The target is a DUF2513 domain-containing protein from Eubacteriales.

Target sequence: MTIDTKHQVLYALYSEYQKDIPDMESINAAVLDMEVPVFNAALLKLQNEGYIQGFDWRPPETMDARKIISSYRKNIYLTRKGVEYVEKLASIAESMPARKKIAELAKQVGLFGMDILKSFILSQIT

Starting nanobody (VHH) sequence: QVQLVESGGGLVQAEGSLRLSCLVSGDTSGLLSLGWYRQAPGKQREFVARILKSGEIFYADSVRGRFTISKDNSKKTLYLQMGSLQPEDTAVYYCRLLMDRAYWGQGTQVTVSS

This is the structural model for those sequences.
């Protein structure tokens, strides 16, 4: 069983959010080993569901179905709904220290054998 | 069009070493990362190692300390040096190039006998 791309992106954003000085643009297609259109589609889904805001997107210039969106990803941030959703799914208590929140998320992700995502999330504990 | 051709696979005894090569051809101006994946029979393809455009390197836990990824830009070749090989490393190894989409090689078989 694997974690879908929408949730993979959300968990990565959550782990960055836990830093004292987050850089949400550091969460990108390259670090998650995703094709750019797949990453952008995940961001669009997360925004449509109210888990993030600030994703500026536009339809593709061509009729190529694999280029459904492109945009500048400026000012992306998690909403309260998005934070609470991740914490519910991963059984993370709101009062946990940030390092424990990230470690618990990595543990939950690791149950699905998601080595790339788990490794990235753990790198945030530095 | 981007093409990837793996080589260097074969049969090796446990605790042995192999070096895989992946020759990259075509226009790679949008490159994000290069990496190795593997697939054992009846299993899903799994991540092994990758190098980002930034130079940052990641390994799967199962190979950290035993495998080394590197590249030679002048030869347009990605390498995987595999040491301390075990039977569970037996798989088809695929080169992957990530740009706006993923490109895959045809794979090279690595078989580790006990």
């Amino acid at each position: 069983m694997t974690i879908d791309t929408k949730h993979q992106v959300l968990y990565a954003l959550y782990s960055e959010y836990q830093k004292d000085i987050p850089d949400m643009e550091s969460i990108n297609a390259a670090v998650l080993d995703m094709e750019v259109p797949v990453f952008n589609a995940a961001l669009l889904k997360l925004q449509n569901e109210g888990y993030i805001q600030g994703f500026d997107w536009r339809p593709p210039e061509t009729m190529d179905a694999r280029k459904i969106i492109s945009s500048y990803r400026k000012n992306i941030y998690l909403t309260r709904k998005g934070v609470e959703y991740v914490e519910k799914l991963a059984s993370i208590a709101e009062s946990m220290p940030a390092r424990k929140k990230i470690a618990e998320l990595a543990k939950q992700v690791g149950l699905f054998g998601m080595d790339i995502l788990k490794s990235f999330i753990l790198s945030q504990i530095t | 069009q981007v093409q990837l051709v793996e080589s260097g696979g074969g049969l090796v005894q446990a605790e042995g070493s192999l070096r895989l090569s992946c020759l990259v051809s075509g226009d790679t101006s949008g490159l994000l990362s290069l990496g190795w994946y593997r697939q054992a029979p009846g299993k899903q393809r799994e991540f092994v190692a990758r190098i980002l455009k930034s130079g940052e390197i990641f390994y799967a836990d199962s190979v950290r300390g035993r495998f080394t990824i590197s590249k030679d830009n002048s030869k347009k070749t990605l390498y995987l040096q595999m040491g301390s090989l075990q039977p569970e490393d037996t798989a088809v190894y695929y080169c992957r190039l990530l740009m706006d989409r993923a490109y895959w090689g045809q794979g090279t078989q690595v078989t580790v006998s006990s």

All structures and binding outcomes here are computed predictions, not measurements.

The first variant carries R50I, in the binder's CDR2 (numbering is sequential along each chain). R50 hydrogen-bonds to the backbone of target A30 and V31 and rests against target D33. Introducing R50I decreases the predicted affinity, so the starting design remains the running best. The variant cannot be placed reliably on the target. One possibility is that a short, β-branched isoleucine fits poorly where a long, flexible side chain reached across.

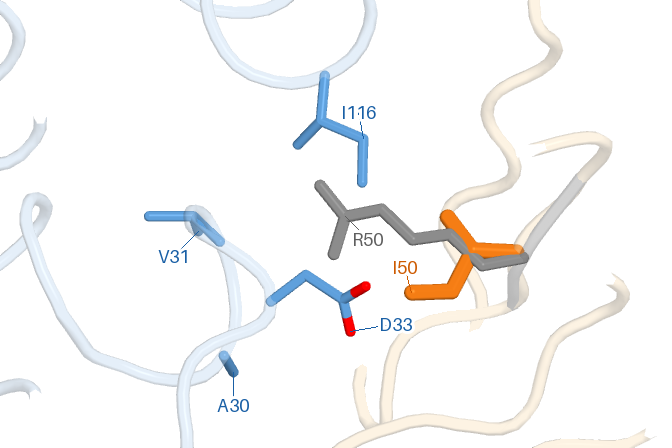
R50I, laid onto the earlier design's pose near target A30, V31, D33 and I116, with the old side chain gray, the new one orange and target residues blue. These views use one predicted model apiece and draw its polar contacts as dashes; the text counts only contacts that most of the models share.

Next is L32F in CDR1, where the leucine lies against target A30. With L32F, the binder's predicted hold on the target loosens, and the leucine stays. No dependable binding geometry emerges, so we can only suspect that a rigid aromatic ring is too bulky here.

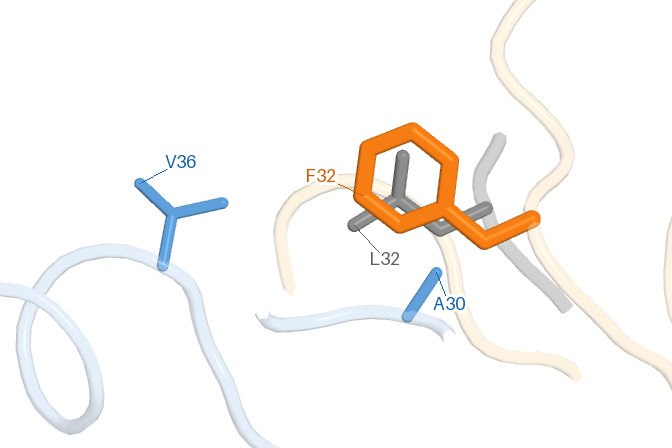
L32F beside target A30 and V36.

R50M/R96H/D100H pairs a change at R50 with two in CDR3. R96 forms a salt bridge with target D33 and hydrogen-bonds to its backbone, while D100 only grazes target E35, V36 and P37. Our model suggests that this combination hinders recognition of the target, and it is dropped. The complex is too uncertain to show new contacts. Histidine, shorter than arginine and mostly neutral, is probably a poor partner for D33, but the three mutations cannot be judged separately.

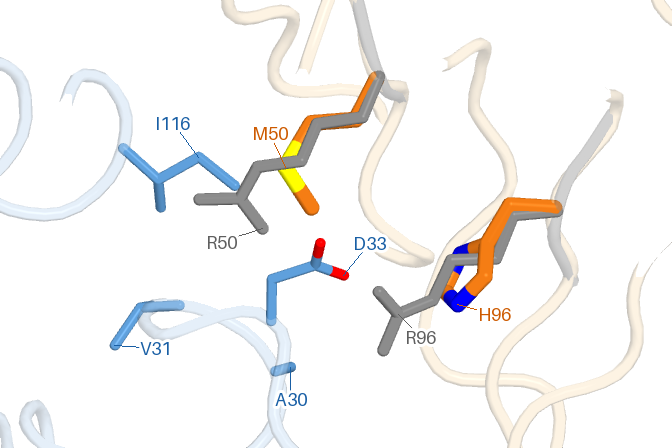
R50M and R96H, laid onto the earlier design's pose, with target A30, V31, D33 and I116.

E56R/Y59W alters two CDR2 residues that have no steady contact with the target. The change seems to help predicted binding, and this variant becomes the running best. R56 now hydrogen-bonds to target S123, while W59 just brushes target S119. Arginine's long reach and hydrogen-bond donors plausibly extend the interface, although neither mutation is tested alone.

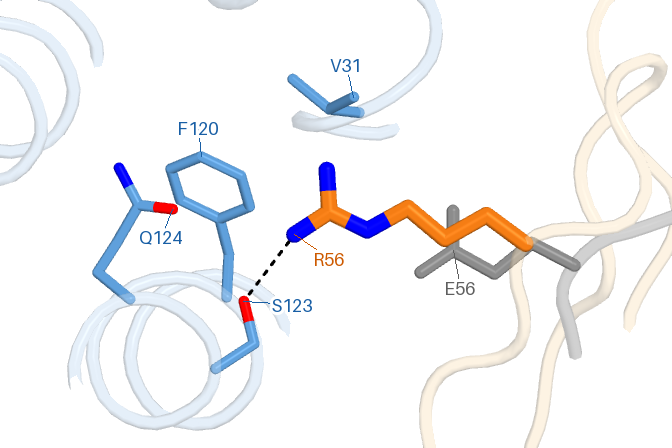
E56R with target V31, F120, S123 and Q124.

W59H replaces that tryptophan at the edge of target S119. As for this mutation, the binder is predicted to bind about as well as before, and W59 is retained. Histidine makes the same glancing contact, which suggests that ring size matters little at this peripheral position.

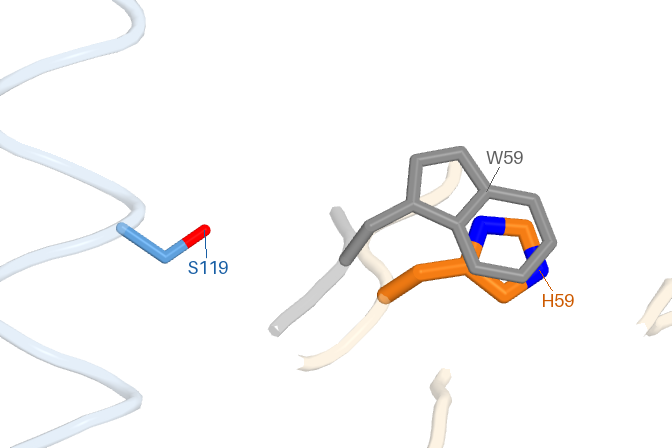
W59H next to target S119.

R96A changes the arginine that holds target D33 by both side chain and backbone. Compared with the running best, the computed outcome is a large loss, and the mutation is discarded. No reliable pose remains. Alanine offers neither the charge nor the reach to engage D33, and because the mutation stands alone, it is good evidence that this pairing anchors the modelled interface.

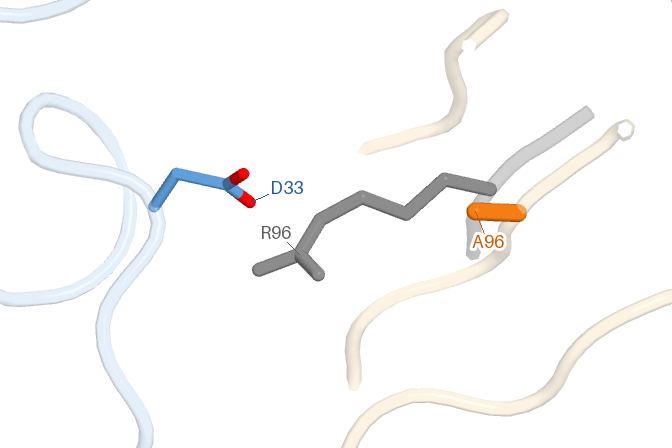
R96A opposite target D33.

In L32M/R101Q, the original leucine touches target A30, and the original arginine, in CDR3, lies along target E35. Introducing the pair leaves predicted affinity essentially unchanged, and neither mutation is kept. M32 reaches target V36 as well as A30, Q101 still rests on E35, and binder D100 gains a backbone-to-backbone hydrogen bond with V36. These added contacts bring no evident benefit.

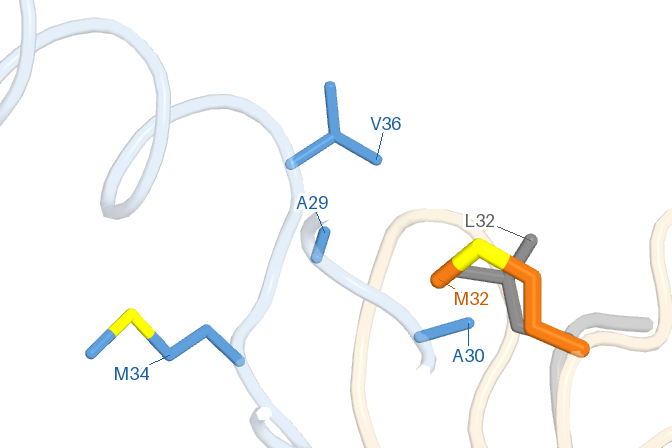
L32M among target A29, A30, M34 and V36.

Now consider L52V/R96L/D100N. L52, in CDR2, sits against target A30 and V31, R96 pairs with target D33, and D100 lightly touches target E35, V36, P37 and R66. With these mutations the modelled hold loosens sharply, and the running best stands. The variant has no trustworthy placement. Given R96A, losing the salt bridge is a likely cause, though the other two mutations may contribute.

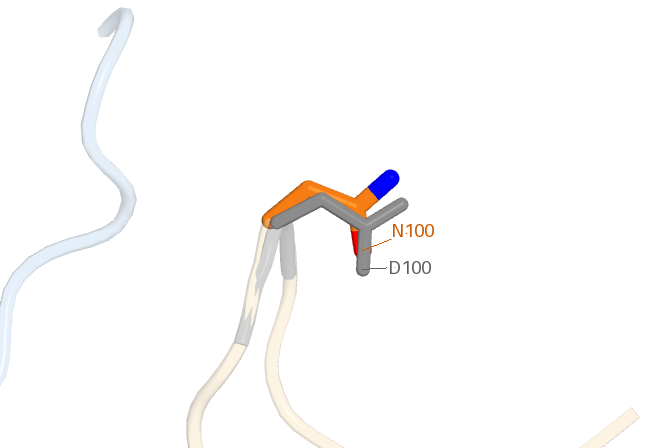
D100N, laid onto the earlier design's pose, with no target residue close enough to be drawn.

R101I returns to the arginine lying along target E35. Our model suggests that it enhances recognition, and it joins E56R/Y59W in the running best. I101 keeps the E35 contact, binder A102 now also presses against E35, and the backbone of binder D100 hydrogen-bonds to that of target V36. That bond also appeared with L32M/R101Q, without a gain, so it is unlikely to be the whole explanation. Perhaps a nonpolar side chain sits better against the methylene groups of E35: a residue beside a glutamate need not be positive.

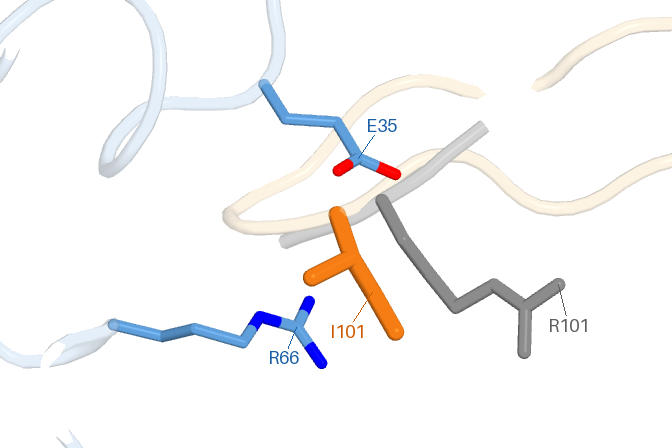
R101I with target E35 and R66.

L98T/A102T changes two more CDR3 residues. L98 nestles against target D33, M34 and E35, while A102 touches E35 and hydrogen-bonds to it through the binder's backbone. The predicted outcome relative to the running best is a large loss, so both are left behind. The threonines add hydrogen bonds, T98 to D33 and T102 to E35, but position 98 no longer touches M34. The D100 backbone trades target V36 for target R66, and binder R96 and I101 lose their packing against D33 and E35, respectively. The new polar contacts apparently cannot repay the loss of close fit along the loop.

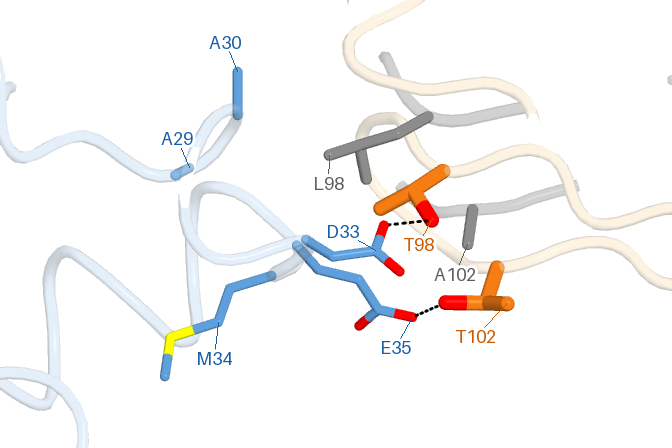
L98T and A102T with target A29, A30, D33, M34 and E35.

L31Y/S33G/I101T spans two loops. In CDR1, L31 has no steady target contact and S33 only skims target D33; in CDR3, I101 leans on target E35. As for this trio, the binder ends up binding far worse in the prediction, and it is set aside. Y31 and G33 make no steady target contact, while T101 hydrogen-bonds to E35. Trading nonpolar packing for a polar contact may be costly, and glycine may make CDR1 too mobile, but the contacts do not settle the cause.

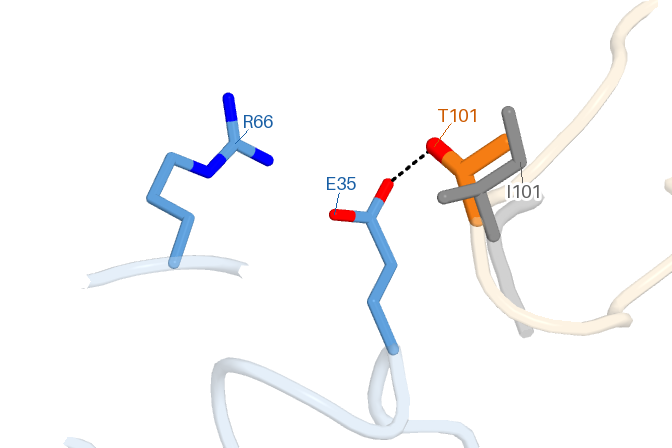
I101T near target E35 and R66.

In L32Y/R56T/F58W, the outgoing leucine touches target A30, the arginine bonds to target S123, and the CDR2 phenylalanine lies against target S119 and F120. Introducing these mutations greatly decreases the expected affinity, and none is carried forward. With no credible complex to inspect, the reasons are guesses: an aromatic at 32 echoes L32F, threonine is probably too short to reach S123, and tryptophan may crowd its neighbours.

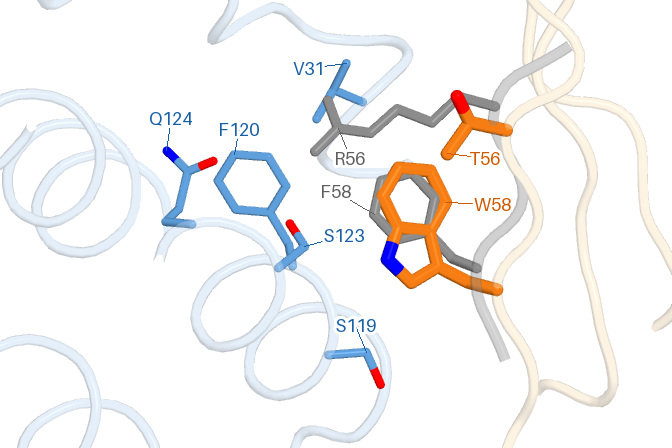
F58W and R56T with target V31, S119, F120, S123 and Q124.

L52M/F58T replaces the leucine touching target V31 and the phenylalanine touching target S119 and F120. With this pair the predicted hold is about the same, and the running best does not change. M52 contacts target A30 and V31, and T58 contacts target I116. Binder S33 gains a hydrogen bond and binder R50 a salt bridge, both to target D33, while binder R56 loses its bond to target S123. Gains and losses appear to cancel.

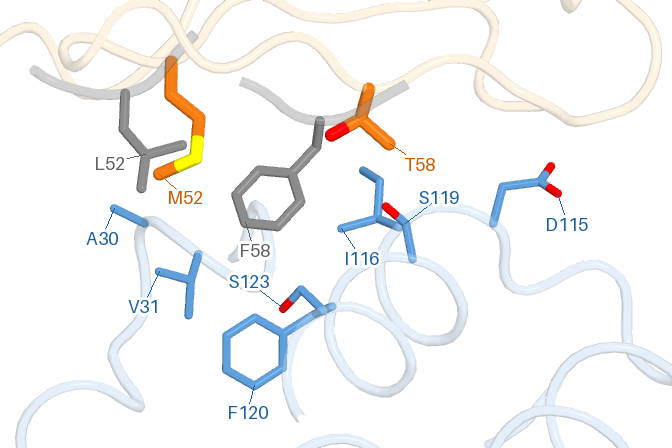
F58T and L52M with target A30, V31, D115, I116, S119, F120 and S123.

Take R50M/D100Y/I101L next. R50 bonds to the backbone of target A30 and V31 and touches target D33, D100 pairs backbone to backbone with target V36, and I101 rests on target E35. With these mutations the predicted hold tightens, and all three enter the running best. M50 gives up the hydrogen bonds and lies against target D33 and I116. Y100 keeps the backbone bond while settling against target V36, P37 and K67, and L101 reaches P37 as well as E35. Binder R56 also gains contact with target F120. Broader nonpolar packing around V36 and P37 is a plausible reason, though this variant isolates no single mutation.

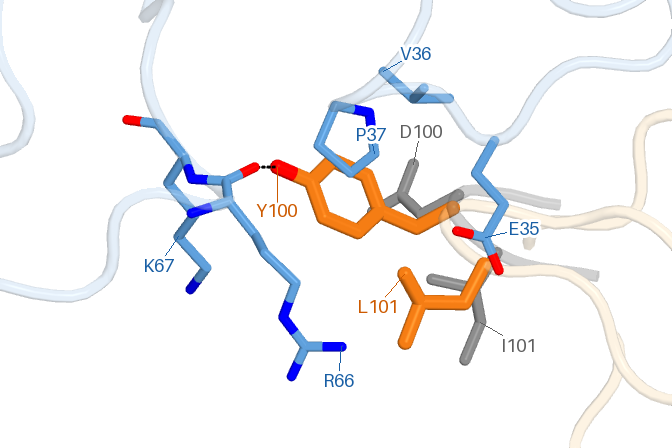
D100Y and I101L with target E35, V36, P37, R66 and K67.

F58Y/Y100D/L101I alters the phenylalanine on target F120, the tyrosine on target V36, P37 and K67, and the leucine on target E35 and P37. Our model suggests that it strongly hinders recognition, and it is not adopted. The binding geometry becomes uncertain. Reverting 100 and 101 presumably removes the packing around P37, and the added hydroxyl at 58 may carry its own cost.

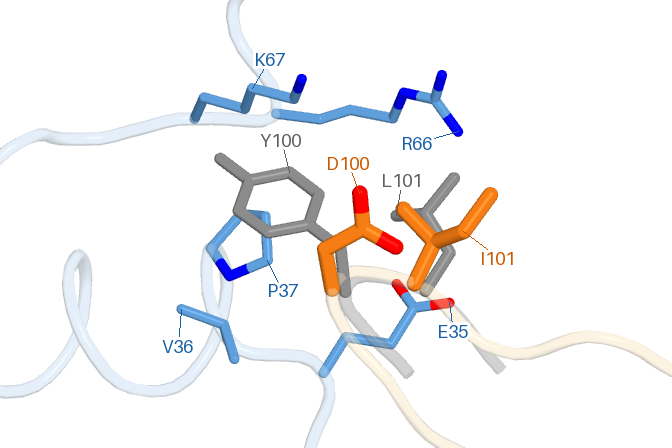
Y100D and L101I with target E35, V36, P37, R66 and K67.

M50R puts arginine back where methionine touches target D33 and I116. The change seems to do little to predicted binding, so M50 stays. R50 recovers its hydrogen bonds to the backbone of target A30 and V31, while binder R56 loses contact with target F120 and binder L98 with target E35. Either long side chain appears to serve in this setting, which points to D100Y/I101L, taken together, as the likely source of the earlier gain.

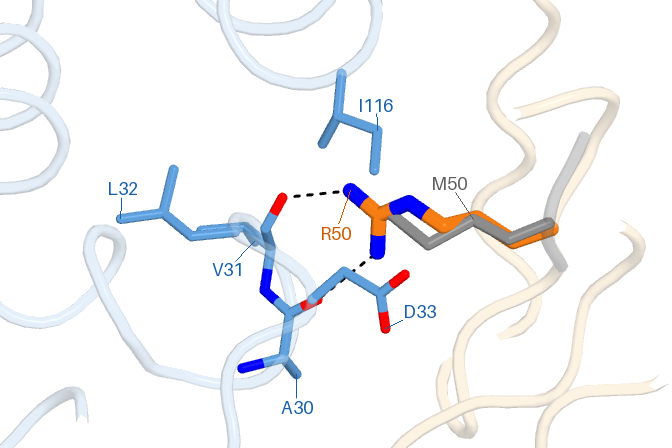
M50R with target A30, V31, L32, D33 and I116.

The overall best design carries R50M/E56R/Y59W/D100Y/R101L. It is predicted to bind far better than the starting nanobody, with moderate confidence in the modelled interface.

Final sequence: QVQLVESGGGLVQAEGSLRLSCLVSGDTSGLLSLGWYRQAPGKQREFVAMILKSGRIFWADSVRGRFTISKDNSKKTLYLQMGSLQPEDTAVYYCRLLMYLAYWGQGTQVTVSS

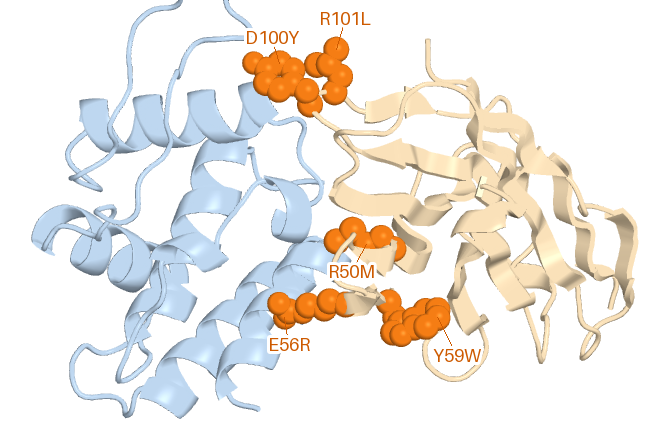
The whole final complex, with the target pale blue, the binder pale orange and the side chains that differ from the start as orange spheres.

Against this target, the predictions favor a CDR3 that fits closely along the target stretch from D33 to P37. Arginine at binder position 96 is the best-supported requirement, pairing with target D33, which also takes a hydrogen bond from binder Y37. Around that charged anchor, they favor nonpolar or aromatic side chains despite the nearby acids: leucine at 98, tyrosine at 100 with its backbone bonded to target V36, leucine or isoleucine at 101, and alanine at 102.

At the second target patch, from D115 to S123, the favored design places binder R56 against F120 and S123 and binder F58 against F120. Its framework adds F47 against target I116 and a salt bridge from D61 to target K118. Binder position 50 appears to suit a long, flexible side chain, either arginine or, alongside Y100 and L101, methionine, while 59 accepts tryptophan or histidine.

The predictions argue against removing R96, placing isoleucine at 50 or putting an aromatic ring at 32. On the less direct evidence of combined mutations, they also disfavor threonine at 98, 101 and 102, even though it adds hydrogen bonds to the target.